# Fitting an antibody to a SWIM-type domain

The target was a SWIM-type domain-containing protein from an unclassified Chloroflexota bacterium, possibly just one domain of it. The site spanned short helical stretches and neighbouring loops, and the binder was an antibody Fv.

Target sequence: MNSSLYGKIEKAKRYQEEPGRIHFQTAQVEFRGNHDNYTVTLKDSNWHCTCHTFATGFETCSHVMAMQRILHDMLDEDSRSQHVELVADKQVPALS

Starting antibody: VH: EVQLVESGGGLVQPGKSLKLSCEASGFPFKRSGMHWVRQAPGRGLESVAYIRSNGDEIKYADAVKGRFTVSRDNAKNLLFLQMNILKSEDTAMYYCARFTELKSYWGQGTMVTVSS VL: DIQMTQSPSSLPASLGDRVTINCQASQDISEYLNWYQQKPGKAPKLLIYYADNLADGVPSRFSGSGSGRDSSFTISSLESEDIGSYYCQQYHELPWTFGPGTKLEIK

Computed backbone of the complex, before any changes:
């Protein structure tokens, strides 16, 4: 009987409950939007997205904000938010 | 608090070069896109250059393409504008600026005068 | 580059007047347009973003509208503190560009 496999499975379940053990250093994902697919990347604590908002010169978008929320506990402080002043200044509009 | 402090302006002859600096503090400069905007005396605002937070995307106004180069040093929180082949039309107050979707932040400006 | 125009270039008006400034873009910019106020010797201040949203702390007498190529900015009742120059700015594509400005004067 392979008891080392069962031990690995049990440890994996325990790790799943501790996302703070994980820190994304880089990431690249395909994000399916309403009309197109976008590439969202994290590198050196900087986010990028191929969407129109980034193309116009901004440094965040709804896709990056979603990733920051989903991955929150698995990001370092510098990667968690590039909108600290927007969040601190007022509530996000209804589409947040 | 956000602070942007421009320096390096002065009087210069046509055809010569000048390098402007902008020192940034009070915000995550290395994660911010930055702009240079100028205003000739008694005239309107004119965008000059843009540089993305990591420096990999740069855009220039048509009037300065091929003559001006924007760059940044994220380790030192510095933004630069190298201005070559200066013309009298380049005489202006030069502002370092940061834009978010809800706010704009501007320095005090540094004056560049191009005259014989 | 997207060309921006404004009309009028100079606008003398009396206190209490409704004033309107128009801005035109050389191509469709959707609602990606800001309005700025600049007082003499001061940095520009954002008043309106995304065509019709008031920036934080901006009085409700200011408003904006428009989409596509045509936008407008309105002061419902002019006050003496509203003297200055007003600029539209497109941010639909880089480089972002400003209109030439409208100088608002109290007569």
């Amino acid at each position: 009987m392979n008891s080392s496999l069962y031990g690995k499975i049990e440890k994996a379940k325990r790790y799943q409950e501790e996302p703070g053990r994980i820190h994304f250093q880089t990431a690249q994902v395909e994000f399916r939007g309403n009309h197109d697919n976008y590439t969202v990347t994290l590198k050196d604590s900087n986010w990028h997205c191929t969407c129109h908002t980034f193309a116009t010169g901004f440094e965040t978008c709804s896709h990056v904000m979603a990733m920051q929320r989903i991955l929150h506990d698995m990001l370092d402080e510098d990667s968690r938010s590039q909108h600290v002043e927007l969040v601190a200044d007022k509530q996000v509009p209804a589409l947040s | 608090e956000v602070q942007l402090v421009e320096s390096g302006g002065g009087l210069v002859q046509p055809g010569k070069s000048l390098k402007l600096s902008c020192e940034a503090s009070g915000f995550p400069f290395k994660r911010s896109g930055m702009h240079w905007v100028r205003q000739a005396p008694g005239r309107g605002l004119e965008s000059v250059a843009y540089i993305r937070s990591n420096g990999d995307e740069i855009k220039y106004a048509d009037a300065v393409k091929g003559r001006f180069t924007v760059s940044r040093d994220n380790a030192k929180n510095l933004l630069f504008l190298q201005m070559n082949i200066l013309k009298s039309e380049d005489t202006a107050m030069y502002y370092c600026a940061r834009f978010t979707e809800l706010k704009s932040y501007w320095g005090q400006g540094t004056m560049v005068t191009v005259s014989s | 580059d997207i060309q921006m125009t404004q009309s009028p270039s100079s606008l003398p008006a009396s206190l209490g007047d409704r004033v309107t400034i128009n801005c035109q873009a050389s191509q469709d910019i959707s609602e990606y347009l800001n309005w700025y106020q600049q007082k003499p010797g001061k940095a520009p201040k954002l008043l309106i973003y995304y065509a019709d949203n008031l920036a934080d702390g901006v009085p409700s007498r200011f408003s904006g509208s428009g989409s596509g190529r045509d936008s407008s900015f309105t002061i419902s009742s002019l006050e003496s503190e509203d003297i200055g120059s007003y600029y539209c700015q497109q941010y639909h594509e880089l480089p972002w560009t400003f209109g030439p400005g409208t100088k608002l004067e109290i007569k």

Every structure and change in binding described here was predicted, and none was measured. The prefixes H: and L: mark the antibody's heavy and light chains, each numbered sequentially, while target residues have no prefix. Each round applied mutations to the running best, and only improvements were carried forward.

## Around target H52, F58 and E85

Round 1 combined H:E57L in CDR-H2, H:R98F in CDR-H3, L:Y32D in CDR-L1 and L:Y91L in CDR-L3, and the prediction classed it as affinity-neutral. The heavy chain gave up a salt bridge to E85 and a faint touch on A55. L:D32 added a hydrogen bond to the existing packing on target H52, and L:L91 still rested against F58.

The pose also shifted, separating H:Y50 from G57 and breaking the hydrogen bonds from H:R52 to the F54 and F58 backbone. Gains and losses may have cancelled, and the starting design stayed.

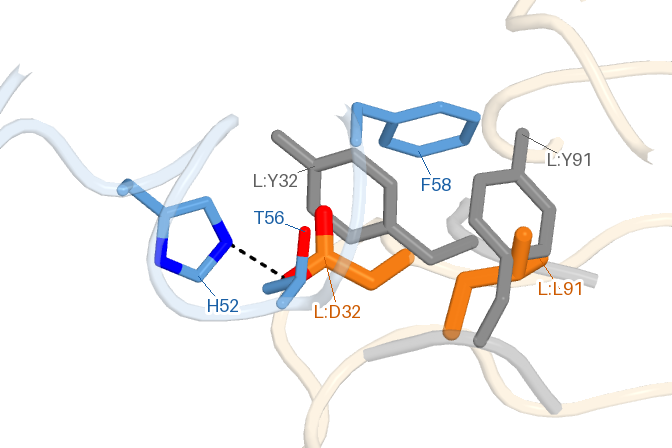
L:Y32D and L:Y91L near target H52, T56 and F58, with old side chains in gray, new ones in orange and target residues in blue. Dashes in these pictures mark polar contacts in a single prediction; the text follows the consensus of the predictions, so the two can differ.

Round 2 paired H:T100Y in CDR-H3 with the framework mutation L:Y49E, which pushed predicted binding downward. The threonine had grazed F58 and E85, and L:Y49 had no lasting contact. The mutant could not be placed reliably on the target, so the cause remained unclear.

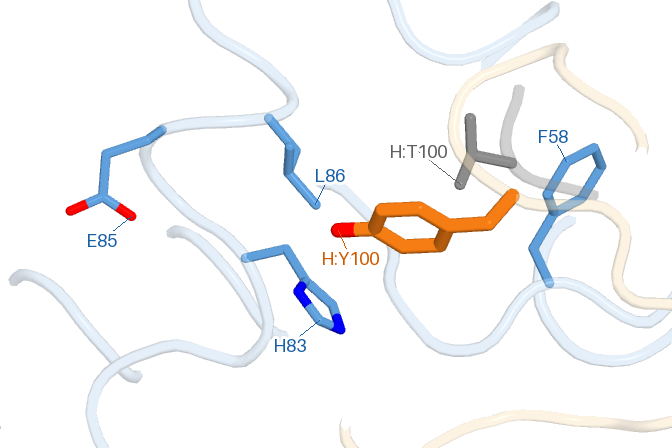
H:T100Y beside target F58, H83, E85 and L86.

Round 3 tried H:R98S alone, giving a binder predicted to be on par with the running best. Serine, short and uncharged, lost the arginine's salt bridge to E85 and made no steady contact in its place. Together with round 1, this suggested that the bridge contributed little, as can happen when water solvates both charges well.

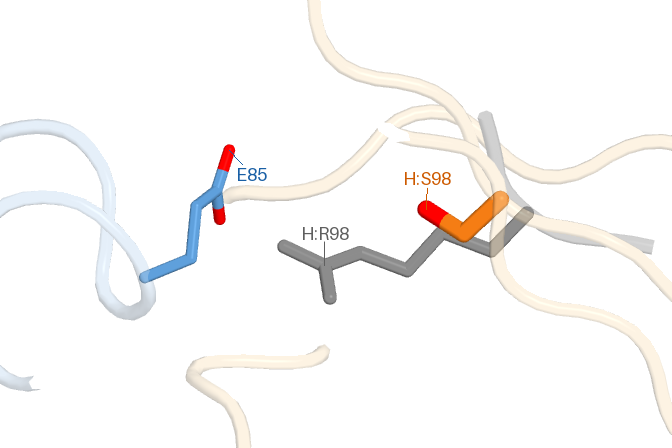
H:R98S and target E85.

In round 4, H:S32I in CDR-H1 and H:E101D in CDR-H3 were predicted to make the antibody bind worse. Serine had brushed E59, and isoleucine added only glancing contact with V84 and E85. The glutamate had lain against F58, whereas the shorter aspartate met V87 and A88 and hydrogen-bonded to the A88 backbone. In the shifted pose, L:W96 also lost its packing on G57 and F58, so the new contacts apparently failed to repay a looser hold on that loop.

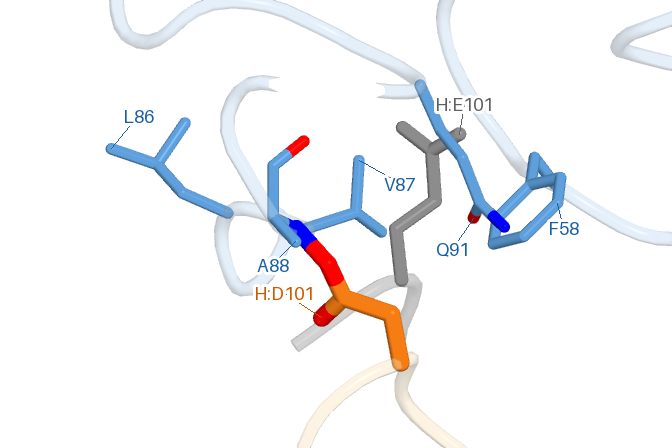
H:E101D among target F58, V87, A88 and Q91.

## The heavy chain at D78 and E59

Round 5 brought H:S32K and H:G33Y in CDR-H1, H:F99I in CDR-H3 and L:Y49V in the framework, and predicted affinity fell sharply. Previously, the H:G33 backbone had hydrogen-bonded to E59, while H:S32 skimmed E59 and H:F99 skimmed F58. A tyrosine may have been too large for the glycine's place, but with four mutations and no trustworthy pose, that was only a guess.

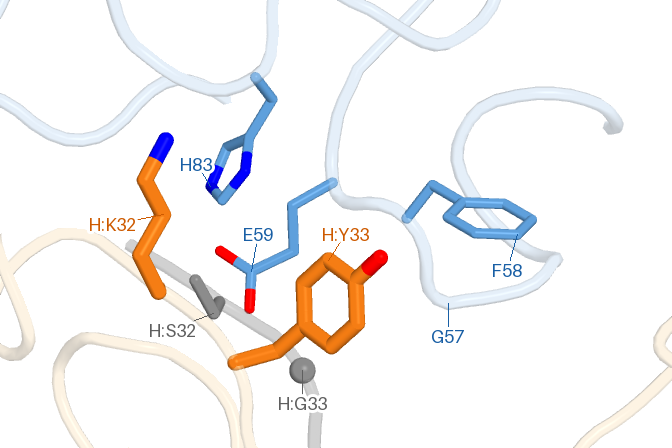
H:G33Y and H:S32K near target G57, F58, E59 and H83.

The round 6 mutant, H:R31K in CDR-H1, came out as affinity-enhancing in the prediction. Lysine dropped the arginine's salt bridge with D78 but kept the packing and the hydrogen bond to its backbone, and it also bonded to the S45 backbone. Elsewhere, L:Y32 gained a hydrogen bond to target H52. Lysine's compact charged tip may have fitted between backbone carbonyls better than arginine's broad, flat one. This became the running best.

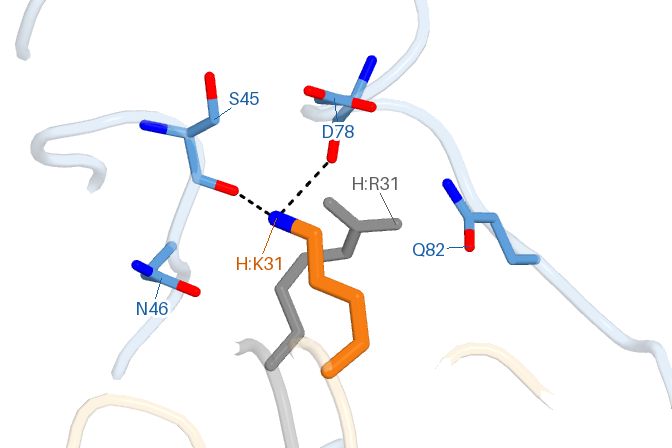
H:R31K with target S45, N46, D78 and Q82.

Round 7 introduced H:R52A in CDR-H2 and H:E101L in CDR-H3, sending computed binding down. Arginine had formed a salt bridge with E59 and hydrogen bonds to the F54 and F58 backbone, whereas alanine hardly reached E59. Leucine preserved the glutamate's packing on F58. As the pose moved, H:Y50 found a hydrogen bond to E59, but H:S53 stopped packing there and L:Y32 lost its bond to target H52. Removing the arginine seemed the likelier cause, though it was not tested alone.

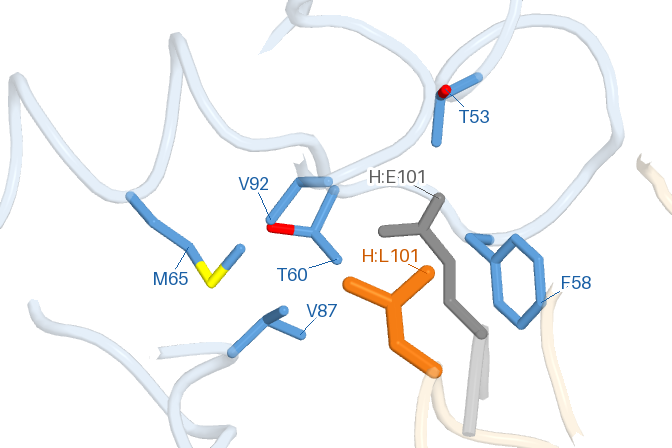
H:E101L among target T53, F58, M65 and V87.

Round 8 combined H:K31R with L:N53V in CDR-L2, yielding what was expected to be a poorer binder than the running best. The restored arginine recovered the D78 salt bridge and lost the bond to S45, while neither L:N53 nor its replacement held on to the target. That agreed with round 6, which had isolated the preference for lysine.

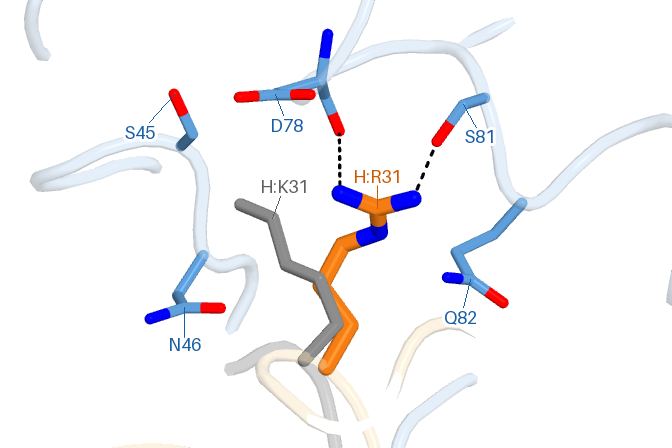
H:K31R with target S45, N46, D78 and Q82.

In round 9, H:N54D in CDR-H2 made the antibody bind worse in the model. The asparagine had only grazed N46, and the aspartate made no steady contact. Yet the pose shifted, taking H:Y50 off G57 and costing H:R52 its bonds to the F54 and F58 backbone. Round 1 had absorbed those same losses, so the added negative charge near an acidic site may also have mattered.

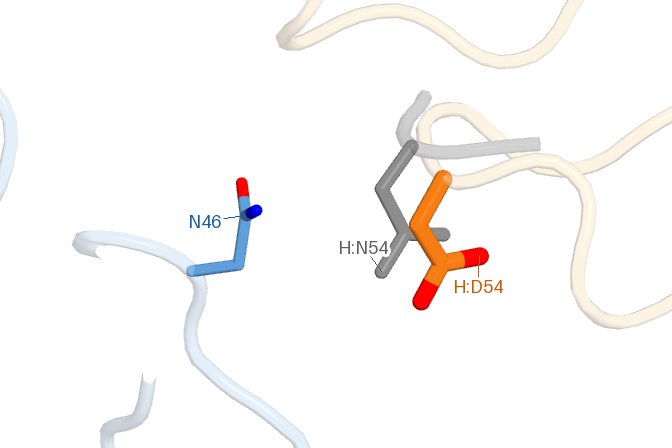
H:N54D beside target N46.

## Both chains along target H52 to E59

Round 10 modified the binder through H:P28G and H:S32T in CDR-H1, H:L102A in CDR-H3 and L:Y32R in CDR-L1, and its predicted affinity fell. Arginine kept the tyrosine's hydrogen bond to target H52 but lost the packing that the ring had supplied. Glycine gave up the proline's slight touch on Q82, and H:S53 no longer packed against E59. Contacts at the other mutated positions were unchanged, and no single mutation could be blamed.

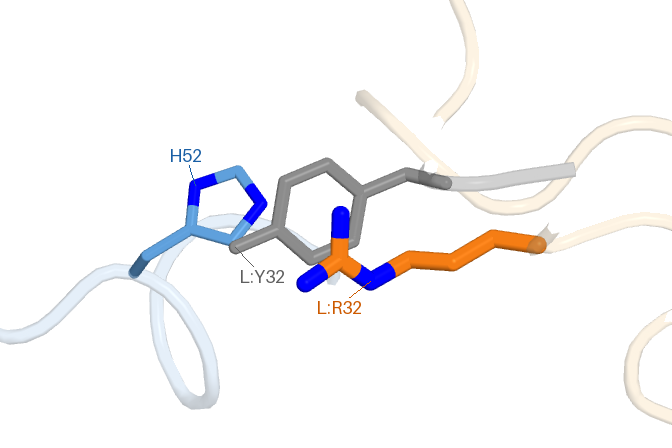
L:Y32R beside target H52.

Round 11 combined H:S32D, H:Y50E and H:Y105W, one in each heavy-chain CDR, with L:Y91R in CDR-L3, and the predicted verdict was strongly affinity-reducing. H:Y50 had rested on G57 and L:Y91 on F58, while the other positions made little or no contact. Replacing those rings with charges plausibly spoiled the packing, although no dependable pose emerged to show it.

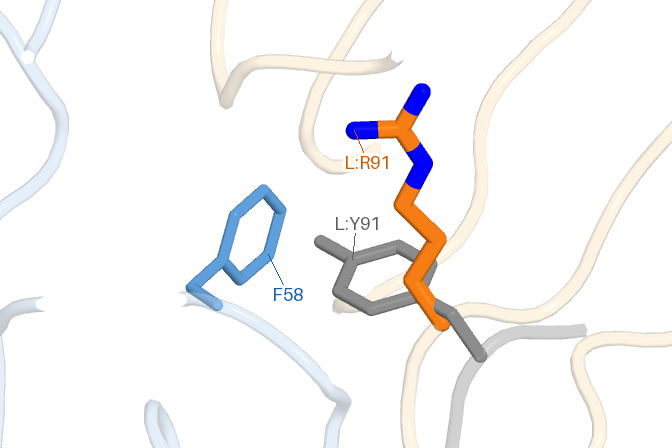
L:Y91R beside target F58.

In round 12, H:R52V in CDR-H2 and L:W96H in CDR-L3 drove predicted binding steeply downward. Valine could not supply the arginine's salt bridge or side-chain hydrogen bonds. Histidine offered less surface than the tryptophan, which had covered T56, G57 and F58 and bonded to the T56 backbone. Either loss could have mattered, but the modelled complex was too uncertain to interpret.

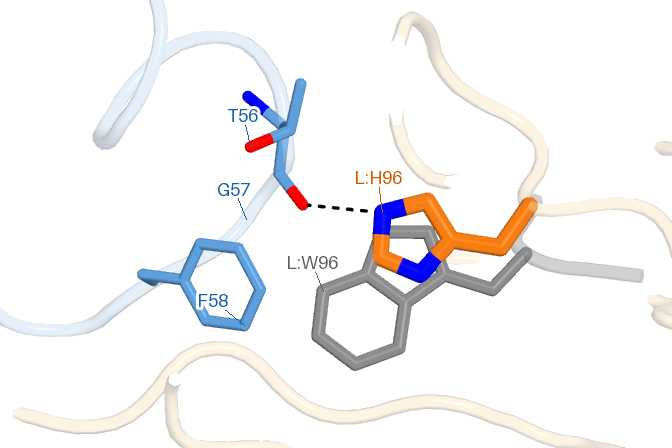
L:W96H with target T56, G57 and F58.

Round 13 put H:P28T and H:G33S into CDR-H1, producing a binder predicted to beat the running best. Threonine settled against Q82, which proline had scarcely reached. Serine kept the glycine's backbone hydrogen bond to E59, packed against that residue and bonded to the G57 backbone, as H:Y50 now did too. Small polar side chains seemed to fill spare room, though their shares of the gain could not be separated. Both were carried forward.

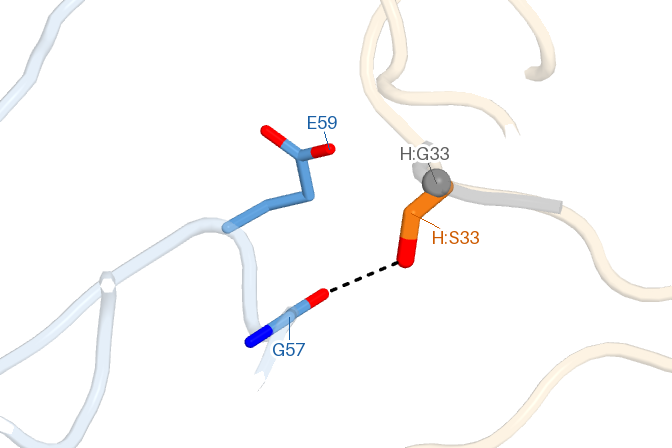
H:G33S with target G57 and E59.

In round 14, H:D56S in CDR-H2 joined L:Y91H, L:H92N and L:E93Q in CDR-L3, and together they were predicted to make the antibody bind better. L:H91 kept a ring against F58, and L:N92 hydrogen-bonded to target H52 through its side chain, where the old histidine had used its backbone. L:Q93 picked up a light touch on T56, and L:W96 gained packing on G57.

H:S56, like the aspartate before it, made no steady contact. Removing two negative charges may nevertheless have eased repulsion from the acidic site. All four mutations were kept, with none individually credited.

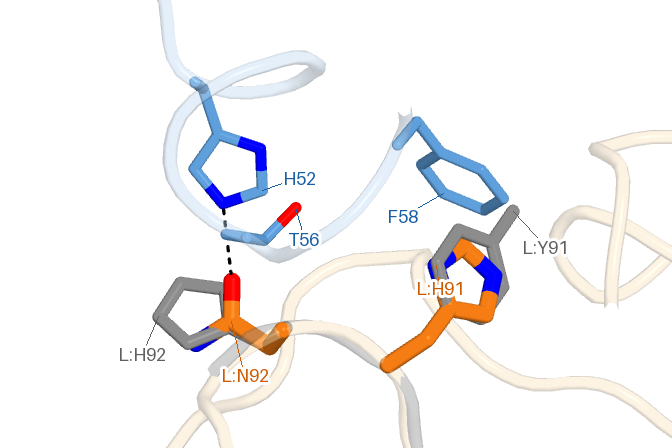
L:Y91H and L:H92N near target H52, T56 and F58, with the old binder laid onto the new pose.

Round 15 altered CDR-H2 through H:Y50F, and predicted affinity held steady. Losing the hydroxyl removed the hydrogen bond to the G57 backbone, but the ring stayed against G57 and H:R52 gained packing there. The hydroxyl therefore looked dispensable, and the running best kept its tyrosine.

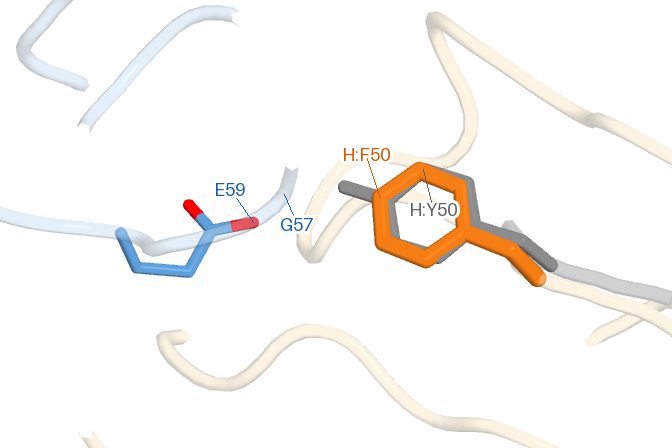
H:Y50F with target G57 and E59.

## The whole interface

The overall best came from round 14 and carried H:P28T, H:R31K, H:G33S, H:D56S, L:Y91H, L:H92N and L:E93Q. It was predicted to bind far better than the start, with moderate confidence in the modelled interface.

Final antibody: VH: EVQLVESGGGLVQPGKSLKLSCEASGFTFKKSSMHWVRQAPGRGLESVAYIRSNGSEIKYADAVKGRFTVSRDNAKNLLFLQMNILKSEDTAMYYCARFTELKSYWGQGTMVTVSS VL: DIQMTQSPSSLPASLGDRVTINCQASQDISEYLNWYQQKPGKAPKLLIYYADNLADGVPSRFSGSGSGRDSSFTISSLESEDIGSYYCQQHNQLPWTFGPGTKLEIK

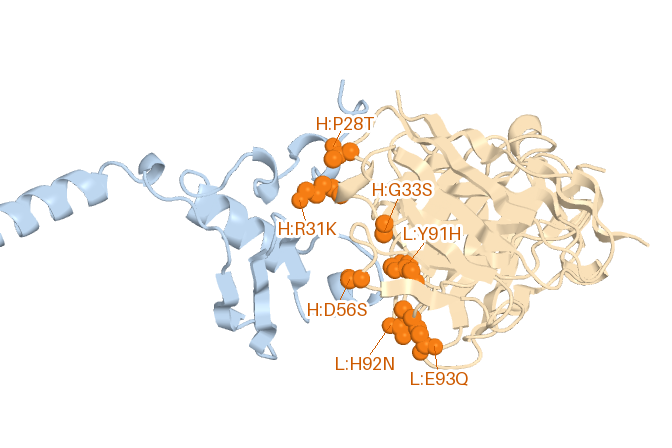
The final complex, with the target in pale blue, the binder in pale orange and side chains that differ from the start as orange spheres.

The predictions favored a close hold on the target's T56 to E59 stretch. That meant rings against G57 and F58, supplied by H:Y50 (or phenylalanine), L:H91 and L:W96, with further packing from H:E101 and L:L94. Leucine also preserved the contact at light-chain position 91. H:R52 paired its charge with E59 and bonded to the nearby backbone, supported by the small polar H:S33 and H:S53.

Toward the edges, the favored design had H:K31 linking the S45 and D78 backbones, H:T28 against Q82, and the L:Y32 ring and L:N92 amide at target H52. The salt bridge from H:R98 to E85 appeared optional, while that from H:K30 to D78 was never tested.

The predictions argued against aspartate in place of H:N54 and arginine in place of H:K31. Less directly, because the mutations came in groups, they discouraged removing H:R52, shrinking L:W96 or H:E101, putting a bulky residue at heavy-chain position 33, and swapping the rings against G57 and F58 for charged side chains.